Client: The target is a bacterial FAD-binding FR-type domain-containing protein, possibly just one domain of it: MDLKAIELIETITLHKENFTPKVFEKGTVLKVMMPTPTSLLVSDDEGFSFTIALDEEGKTWHPL

The starting nanobody is: EVQLVESGGGLVQPGGSLRLSCAASGFTFSSNSEIGWVRRAPGKGEELVAYLDLKLSYTDYADSVKGRFTISADISKNTAYLQMNSLRVEDTAVYYCAKIQAYGDDDPGHWGQGTLVTVSS

A model of the two together, with the target as the first chain:
């Protein structure tokens, strides 16, 4: 199954040392750049990328 | 203070090879690091071309470069690499190295400033 995008079902924050935290609001759509064995590598429209665990499906994100 | 510095870009003919390096300073790649190479071609958006998860010893690539590009890292040198073979004109782009953040992890992500690769006859 080729997953291309996810939607956040919960607002999440990525904390960065010495930087303003990056916040993604509930309902945000993120592009799936690549799956990994345990996670999805996702990106926003500005090119900010991070991984989110597959076991978070139904908790923080769902497939589109 | 924190930097990823790419090098090894340049002009190459189609069918040629280049090896890009990405040296980290101000932080260290660890055995748990996730590393990517992203490119931005003129008039196009960003494309993740290669991904390496050091913890899982897992790599993957965009379909457009699969079989031609290889990502690797040498933790003892704090450096990641992208070997690019069988280069094509459409591989022309600025290539950025990235340390990718995992959600739920306090270890932040970082981006390099990019190195230009031009593939032209």
């Amino acid at each position: 199954m080729d997953l291309k995008a996810i939607e956040l079902i919960e607002t999440i924050t990525l904390h960065k040392e010495n930087f303003t935290p990056k916040v993604f609001e509930k309902g945000t759509v993120l592009k799936v750049m690549m799956p990994t064995p345990t996670s999805l590598l996702v990106s926003d429209d500005e090119g900010f990328s991070f991984t989110i665990a597959l076991d978070e499906e139904g908790k923080t994100w769902h497939p589109l | 203070e924190v930097q990823l510095v790419e090098s090894g870009g340049g002009l190459v003919q189609p069918g040629g090879s280049l090896r890009l390096s990405c040296a980290a300073s101000g932080f260290t790649f660890s055995s748990n690091s996730e590393i990517g190479w992203v490119r931005r071609a003129p008039g196009k958006g960003e494309e993740l071309v290669a991904y390496l998860d050091l913890k899982l010893s897992y790599t993957d690539y965009a379909d457009s470069v699969k079989g031609r590009f290889t990502i690797s890292a040498d933790i003892s040198k704090n450096t990641a690499y992208l070997q690019m073979n069988s280069l094509r004109v459409e591989d022309t782009a600025v290539y950025y190295c990235a340390k990718i953040q995992a959600y739920g992890d306090d270890d932040p992500g970082h981006w390099g400033q990019g190195t230009l690769v031009t593939v032209s006859s």

Consultant: All structures and outcomes here are computed predictions, untested by experiment.

Client: Numbering each chain sequentially, the first candidate changes the binder's framework Ala50 and CDR3 Gln101. Tell me if A50I with Q101W compromises predicted binding.

Consultant: The starting design, our reference until something beats it, has no reliable pose, so neither residue has known contacts. Yes, predicted binding is compromised. The candidate also lacks a reliable pose, and I cannot tell which larger side chain is responsible.

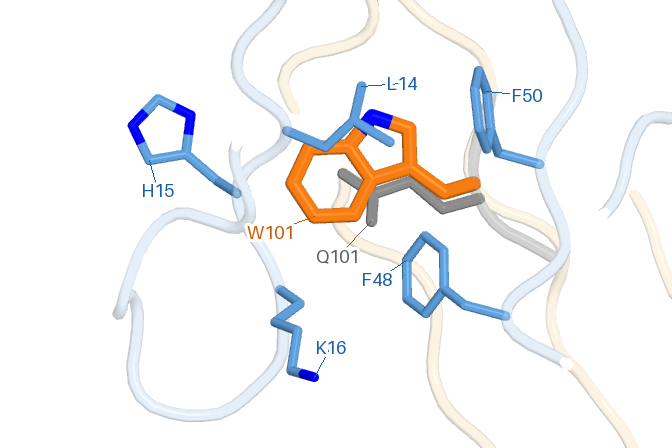
Q101W, with the old side chain in gray, the new one in orange, and target Leu14, His15, Lys16, Phe48 and Phe50 in blue. Here and below, any dashes link polar atoms that lie close in one sampled model; the discussion ignores those that don't recur across predictions.

Client: Is L56S in CDR2, together with Q101G, deleterious to modelled binding?

Consultant: Yes, it is predicted to be deleterious. Both side chains shrink, but with neither design placed dependably, no contacts explain the result.

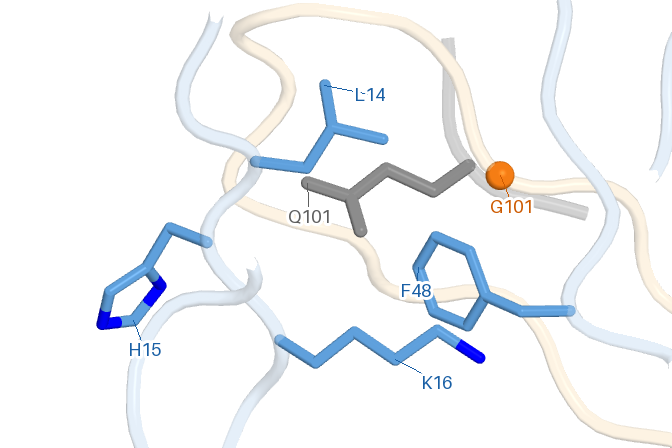
Q101G with target Leu14, His15, Lys16 and Phe48.

Client: Is it correct to say that Y58S, in CDR2, outperforms the reference in predicted binding?

Consultant: Incorrect; it underperforms, and its placement remains uncertain. The binder's Tyr58 may offer a useful surface that little serine lacks.

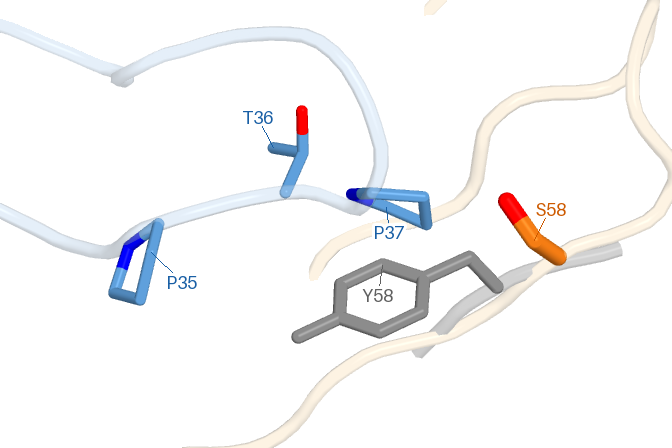
Y58S with target Pro35, Thr36 and Pro37.

Client: Do Y103R and D105T, both in CDR3, bring about stronger predicted binding than the reference's?

Consultant: No, modelled binding weakens. The loop loses an aromatic ring and becomes more positive, but without a trustworthy pose I cannot say which matters.

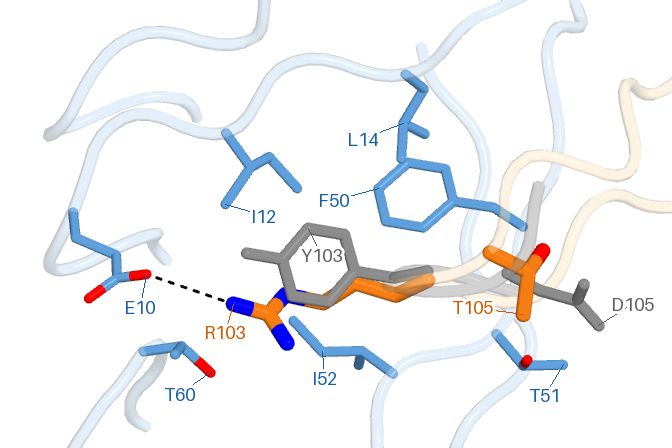
Y103R and D105T with target residues including Ile12, Leu14, Phe50 and Ile52.

Client: Tell me if Y58R compromises computed binding.

Consultant: Yes, computed binding is compromised, again without a clear pose. Since both short serine and long arginine fall behind tyrosine, this position may prefer a ring to a polar side chain.

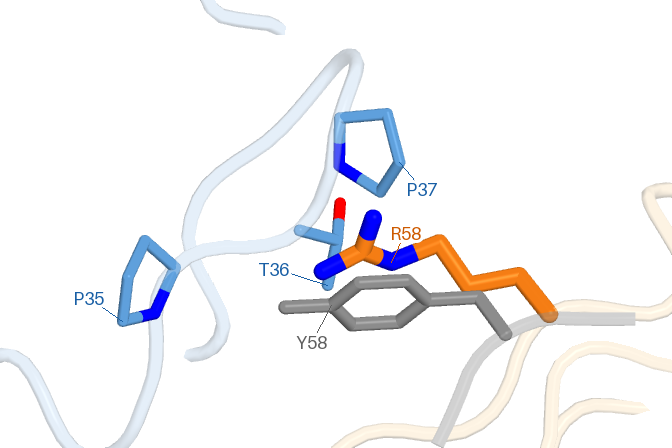
Y58R with target Pro35, Thr36 and Pro37.

Client: Is A102R, in CDR3, expected to be deleterious to binding?

Consultant: The binder's Ala102 has no contacts I can assign. No; the change is predicted to be advantageous, and this candidate becomes the reference. A credible pose emerges, in which Arg102 only grazes target Thr51. So faint a contact hardly explains the gain; arginine might instead influence the shape or charge balance of this aspartate-rich loop.

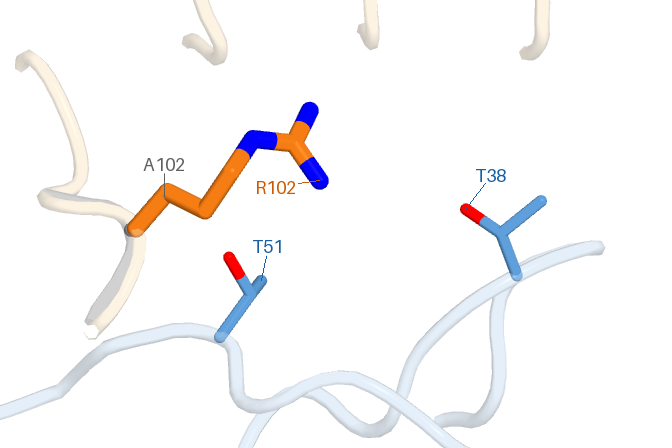
A102R with target Thr38 and Thr51.

Client: In that pose, the binder's CDR2 Tyr51 rests against target Met34, Thr36 and Leu41. Is it correct to say that Y51Q outperforms the reference in modelled binding?

Consultant: Incorrect; it underperforms by a wide margin and can no longer be placed reliably. That largely hydrophobic patch probably needs a broad aromatic face, which flexible, polar glutamine cannot supply.

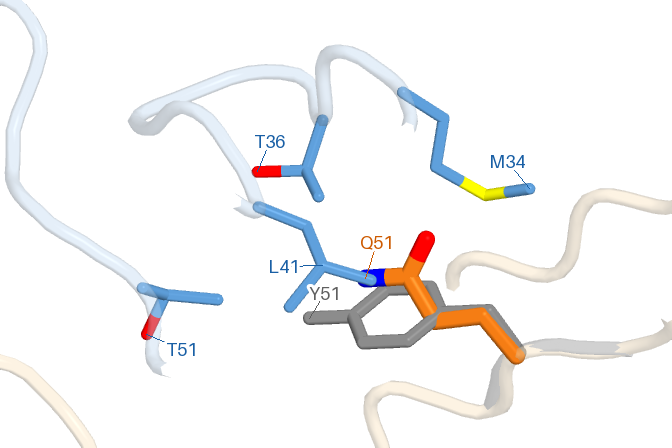
Y51Q, overlaid on the earlier design's pose, with target Met34, Thr36, Leu41 and Thr51.

Client: The binder's Arg102 just brushes target Thr51. Does R102D bring about stronger predicted binding than the reference's?

Consultant: No, predicted binding weakens, and the pose becomes uncertain. Reversing the charge adds another acid to an already acidic loop, which may unsettle it.

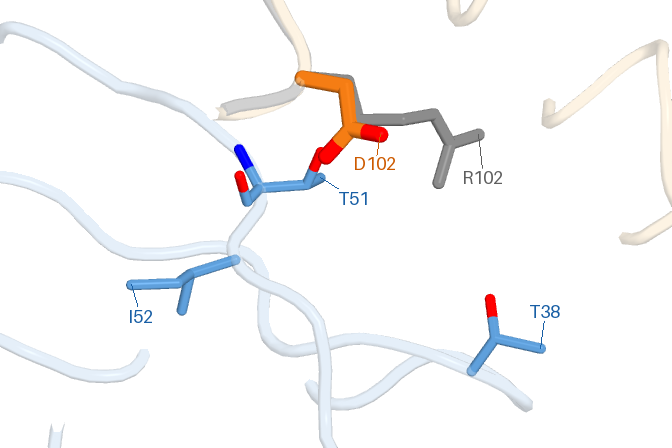
R102D with target Thr38, Thr51 and Ile52.

Client: Another candidate replaces that same arginine and the binder's CDR3 His110, which has no persistent target contact. Tell me if R102Y with H110N compromises modelled binding.

Consultant: Yes, modelled binding is compromised, and no dependable pose remains. Losing arginine is a plausible cause, though the histidine change may contribute.

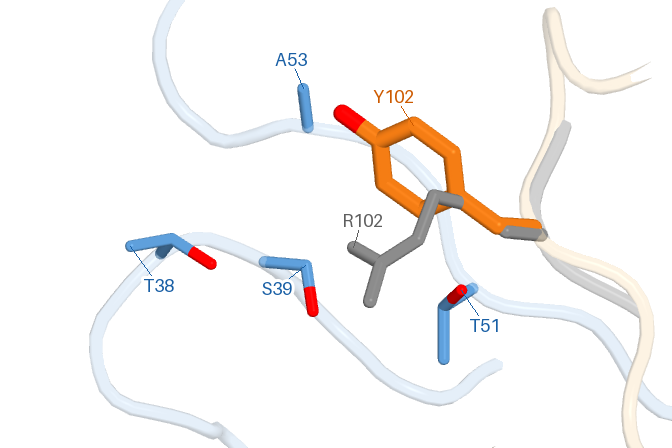
R102Y with target Thr38, Ser39, Thr51 and Ala53.

Client: The binder's Leu56 leans on target Pro37, while its CDR3 Gly109 has no regular partner. Is L56T with G109S deleterious to predicted binding?

Consultant: Yes, the pair is computed to be deleterious, leaving the placement in doubt. Threonine may cover the proline less well, or serine may restrict a backbone that glycine leaves free; this candidate cannot separate the two.

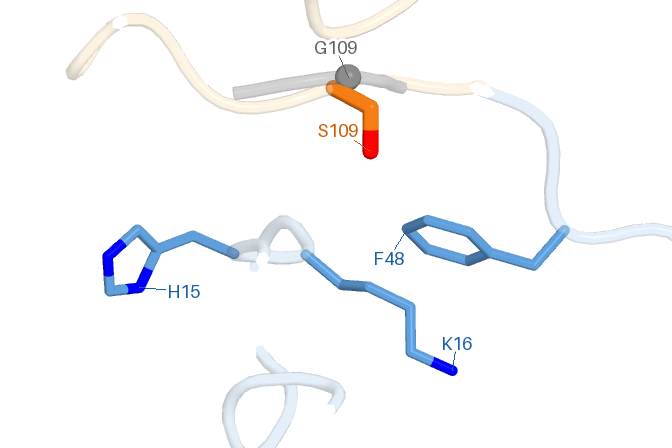
G109S with target His15, Lys16 and Phe48.

Client: Returning to the binder's Arg102 and its light touch on target Thr51, is it correct to say that R102L outperforms the reference in computed binding?

Consultant: Incorrect; it underperforms and has no convincing pose. Alanine, aspartate and leucine all trail arginine, suggesting that its positive charge or long reach matters more than simple bulk.

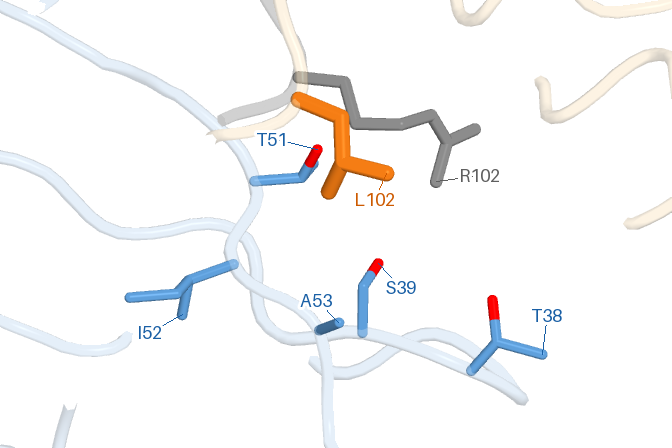
R102L with target Thr38, Ser39, Thr51, Ile52 and Ala53.

Client: The binder's Tyr58 lies against target Thr36 and Pro37, and its Arg102 skims target Thr51. Does combining Y58S and R102D bring about stronger predicted binding?

Consultant: No, predicted binding weakens sharply, and the pose is unresolved. Each change has been unfavorable alone, so losing the ring and reversing the charge probably both contribute.

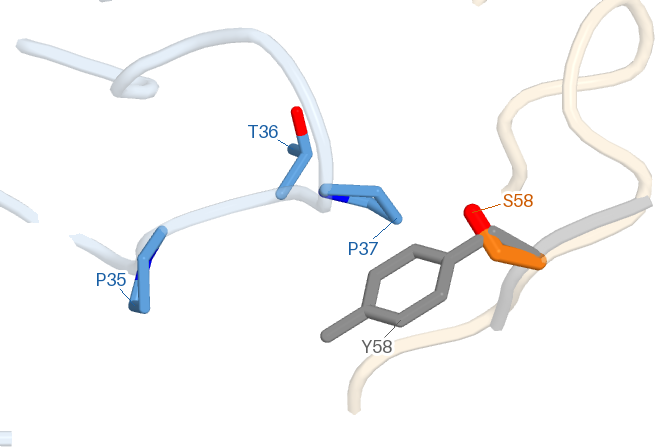
Y58S, overlaid on the earlier design's pose, with target Pro35, Thr36 and Pro37.

Client: Y58F removes only the hydroxyl from that ring beside target Thr36 and Pro37. Tell me if it compromises modelled binding.

Consultant: It doesn't; it is predicted to strengthen it, and Y58F joins A102R in the reference. Phe58 keeps both contacts. Aromatic faces sit well against proline rings, and the hydroxyl may carry a cost for shedding water without earning a hydrogen bond. That also fits the poorer showing of serine and arginine here.

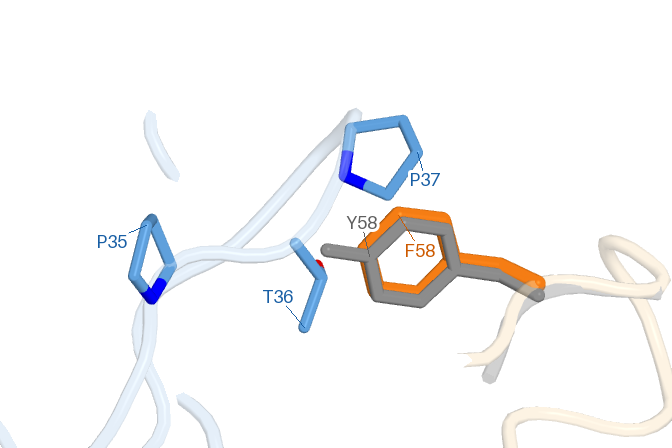
Y58F with target Pro35, Thr36 and Pro37.

Client: The binder's CDR1 Glu34 touches and hydrogen-bonds to target Thr51, while its CDR3 Asp106 scarcely reaches target His15. Is E34Q with D106P deleterious to predicted binding?

Consultant: No; the pair is predicted to be advantageous, and both changes enter the reference. Gln34 keeps the contact and hydrogen bond with target Thr51, while Pro106 has no lasting partner. A neutral amide may be easier to bury than a carboxylate, and proline may stiffen the loop, but neither change can take the credit alone.

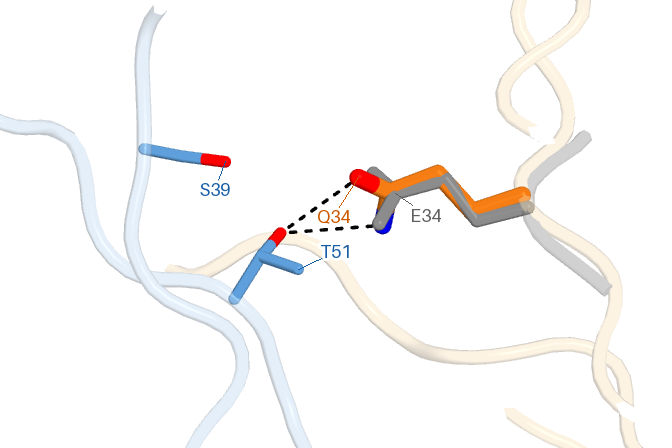
E34Q with target Ser39 and Thr51.

Client: The binder's Gln101 contacts target Leu14, and its Tyr103 nestles among target Ile12, Leu14, Phe50 and Ile52. Both form backbone-to-backbone hydrogen bonds with target Thr51. Is it correct to say that Q101W with Y103V outperforms the reference in modelled binding?

Consultant: Incorrect; it underperforms. Yet all those contacts persist, and Trp101 adds target Lys16, Phe48 and Phe50, plus a hydrogen bond to the backbone of target His15. More contacts need not mean a better fit: valine may underfill the tyrosine's site, or tryptophan may crowd its neighbors.

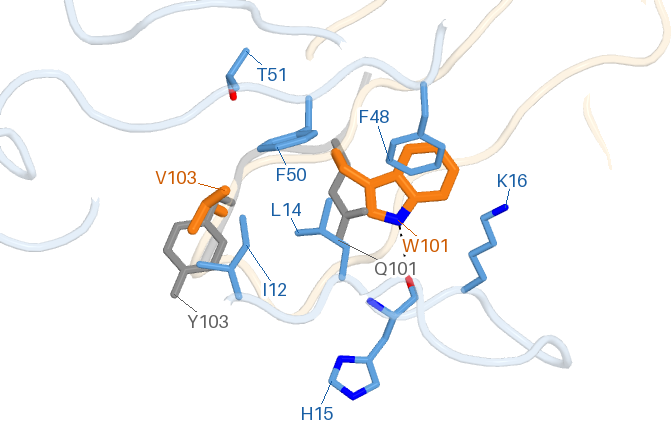
Y103V and Q101W with target residues including Ile12, Leu14, Lys16, Phe48 and Phe50.

Client: The binder's His110 now touches and hydrogen-bonds to target Glu17. Does H110Y bring about stronger computed binding than the reference's?

Consultant: No, computed binding weakens. Tyr110 keeps a hydrogen bond to target Glu17 but loses the close packing, and the binder's Leu56 loses contact with target Thr38. The longer side chain may shift how the whole nanobody sits.

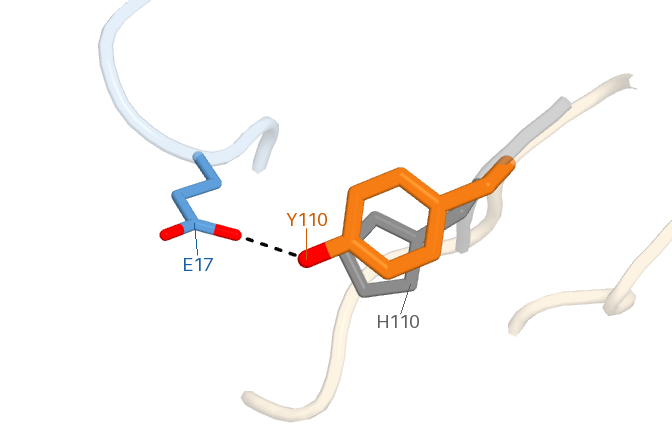
H110Y with target Glu17.

Client: Y103L alone replaces the binder's ring among target Ile12, Leu14, Phe50 and Ile52, at a residue whose backbone pairs with target Thr51. Tell me if it compromises predicted binding.

Consultant: Yes, predicted binding is severely compromised, and no reliable pose survives. Hydrophobicity alone seems insufficient, and the site probably favors tyrosine's size and flat shape. Why the valine candidate holds its pose is unclear, although its accompanying tryptophan might compensate.

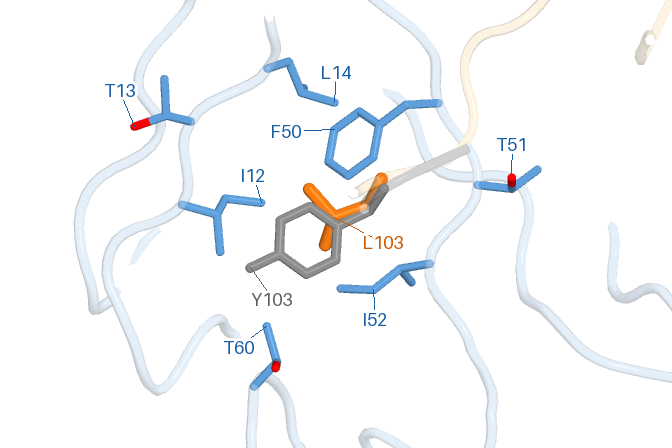
Y103L with target residues including Ile12, Leu14, Phe50, Thr51 and Ile52.

Client: The binder's CDR2 Lys55 has no consistent target contact, and its Gly109 now just grazes target Glu17. Is K55R with G109D deleterious to modelled binding?

Consultant: No; it is predicted to be advantageous, and the reference takes on both changes. Arg55 still has no stable partner, whereas Asp109 forms a salt bridge with target Lys16 and rests on target Phe48. Nearby, the binder's Pro106 gains a backbone-to-backbone hydrogen bond with target Glu17, and its Pro108 and His110 settle against target Phe19. The charge pair plausibly anchors this stretch of CDR3, though no candidate isolates it from K55R.

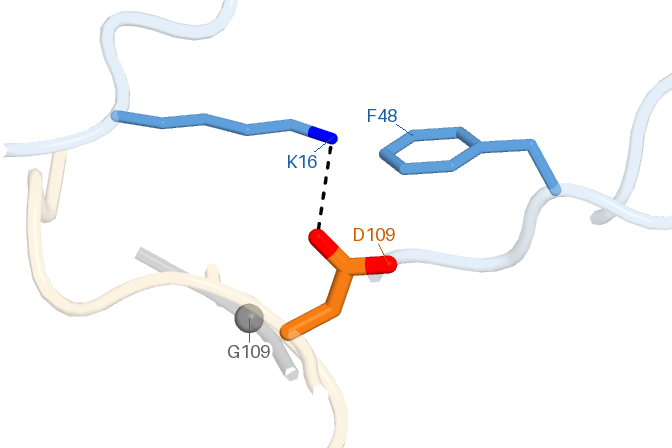
G109D with target Lys16 and Phe48.

Client: The binder's Phe58 covers target Thr36 and Pro37, and its Arg102 still brushes target Thr51. Is it correct to say that F58G with R102G outperforms the reference in predicted binding?

Consultant: Incorrect; it underperforms badly, with no credible placement. Two favored side chains vanish at once, and the glycines may also loosen both loops.

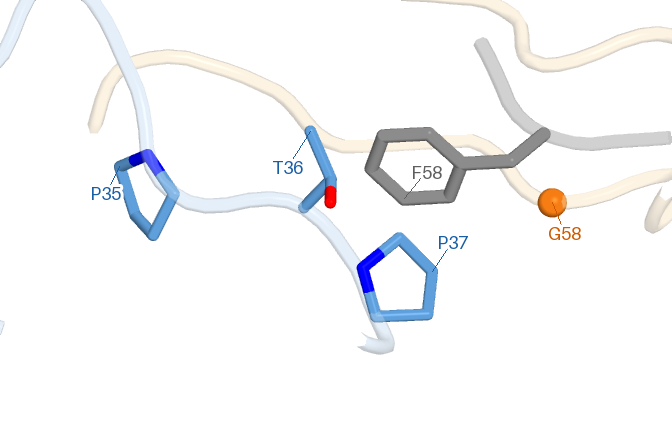
F58G with target Pro35, Thr36 and Pro37.

Client: Which design comes out best overall?

Consultant: The one carrying E34Q, K55R, Y58F, A102R, D106P and G109D. Its predicted binding is far better than the starting design's, although confidence in its interface is only moderate.

Its sequence is: EVQLVESGGGLVQPGGSLRLSCAASGFTFSSNSQIGWVRRAPGKGEELVAYLDLRLSFTDYADSVKGRFTISADISKNTAYLQMNSLRVEDTAVYYCAKIQRYGDPDPDHWGQGTLVTVSS

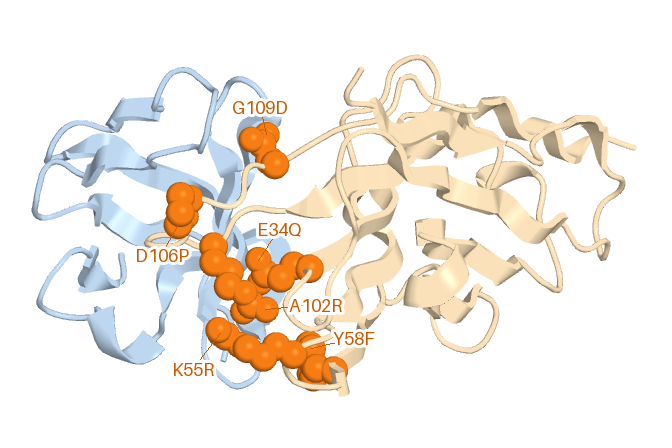
The whole final complex, with the target in pale blue, the binder in pale orange, and side chains that differ from the start as orange spheres.

Client: What does this target want from a binder?

Consultant: The predictions favor aromatic side chains on its largely hydrophobic patches. The binder's Tyr103 sits among target Ile12, Leu14, Phe50 and Ile52; its Tyr51 covers target Met34, Thr36 and Leu41; and its Phe58, preferred over tyrosine, meets target Thr36 and Pro37. The binder's Leu48, Leu56 and Ile100 extend that packing, though none is tested alone.

They also favor specific polar contacts. Target Thr51 hydrogen-bonds with the binder's neutral Gln34 and the backbones of its Gln101 and Tyr103. An acid at binder position 109 complements target Lys16, with the binder's Pro106, Pro108 and His110 lying along target Glu17 and Phe19. Support for the binder's Gln34, Pro106 and Asp109 comes only from paired changes. Arginine is preferred at binder position 102 despite its minimal contact.

The predictions argue against removing the rings at binder positions 51, 58 and 103, replacing Arg102, or enlarging His110 to tyrosine. More tentatively, since those changes never come alone, they disfavor tryptophan or glycine at binder position 101 and small polar residues at 56.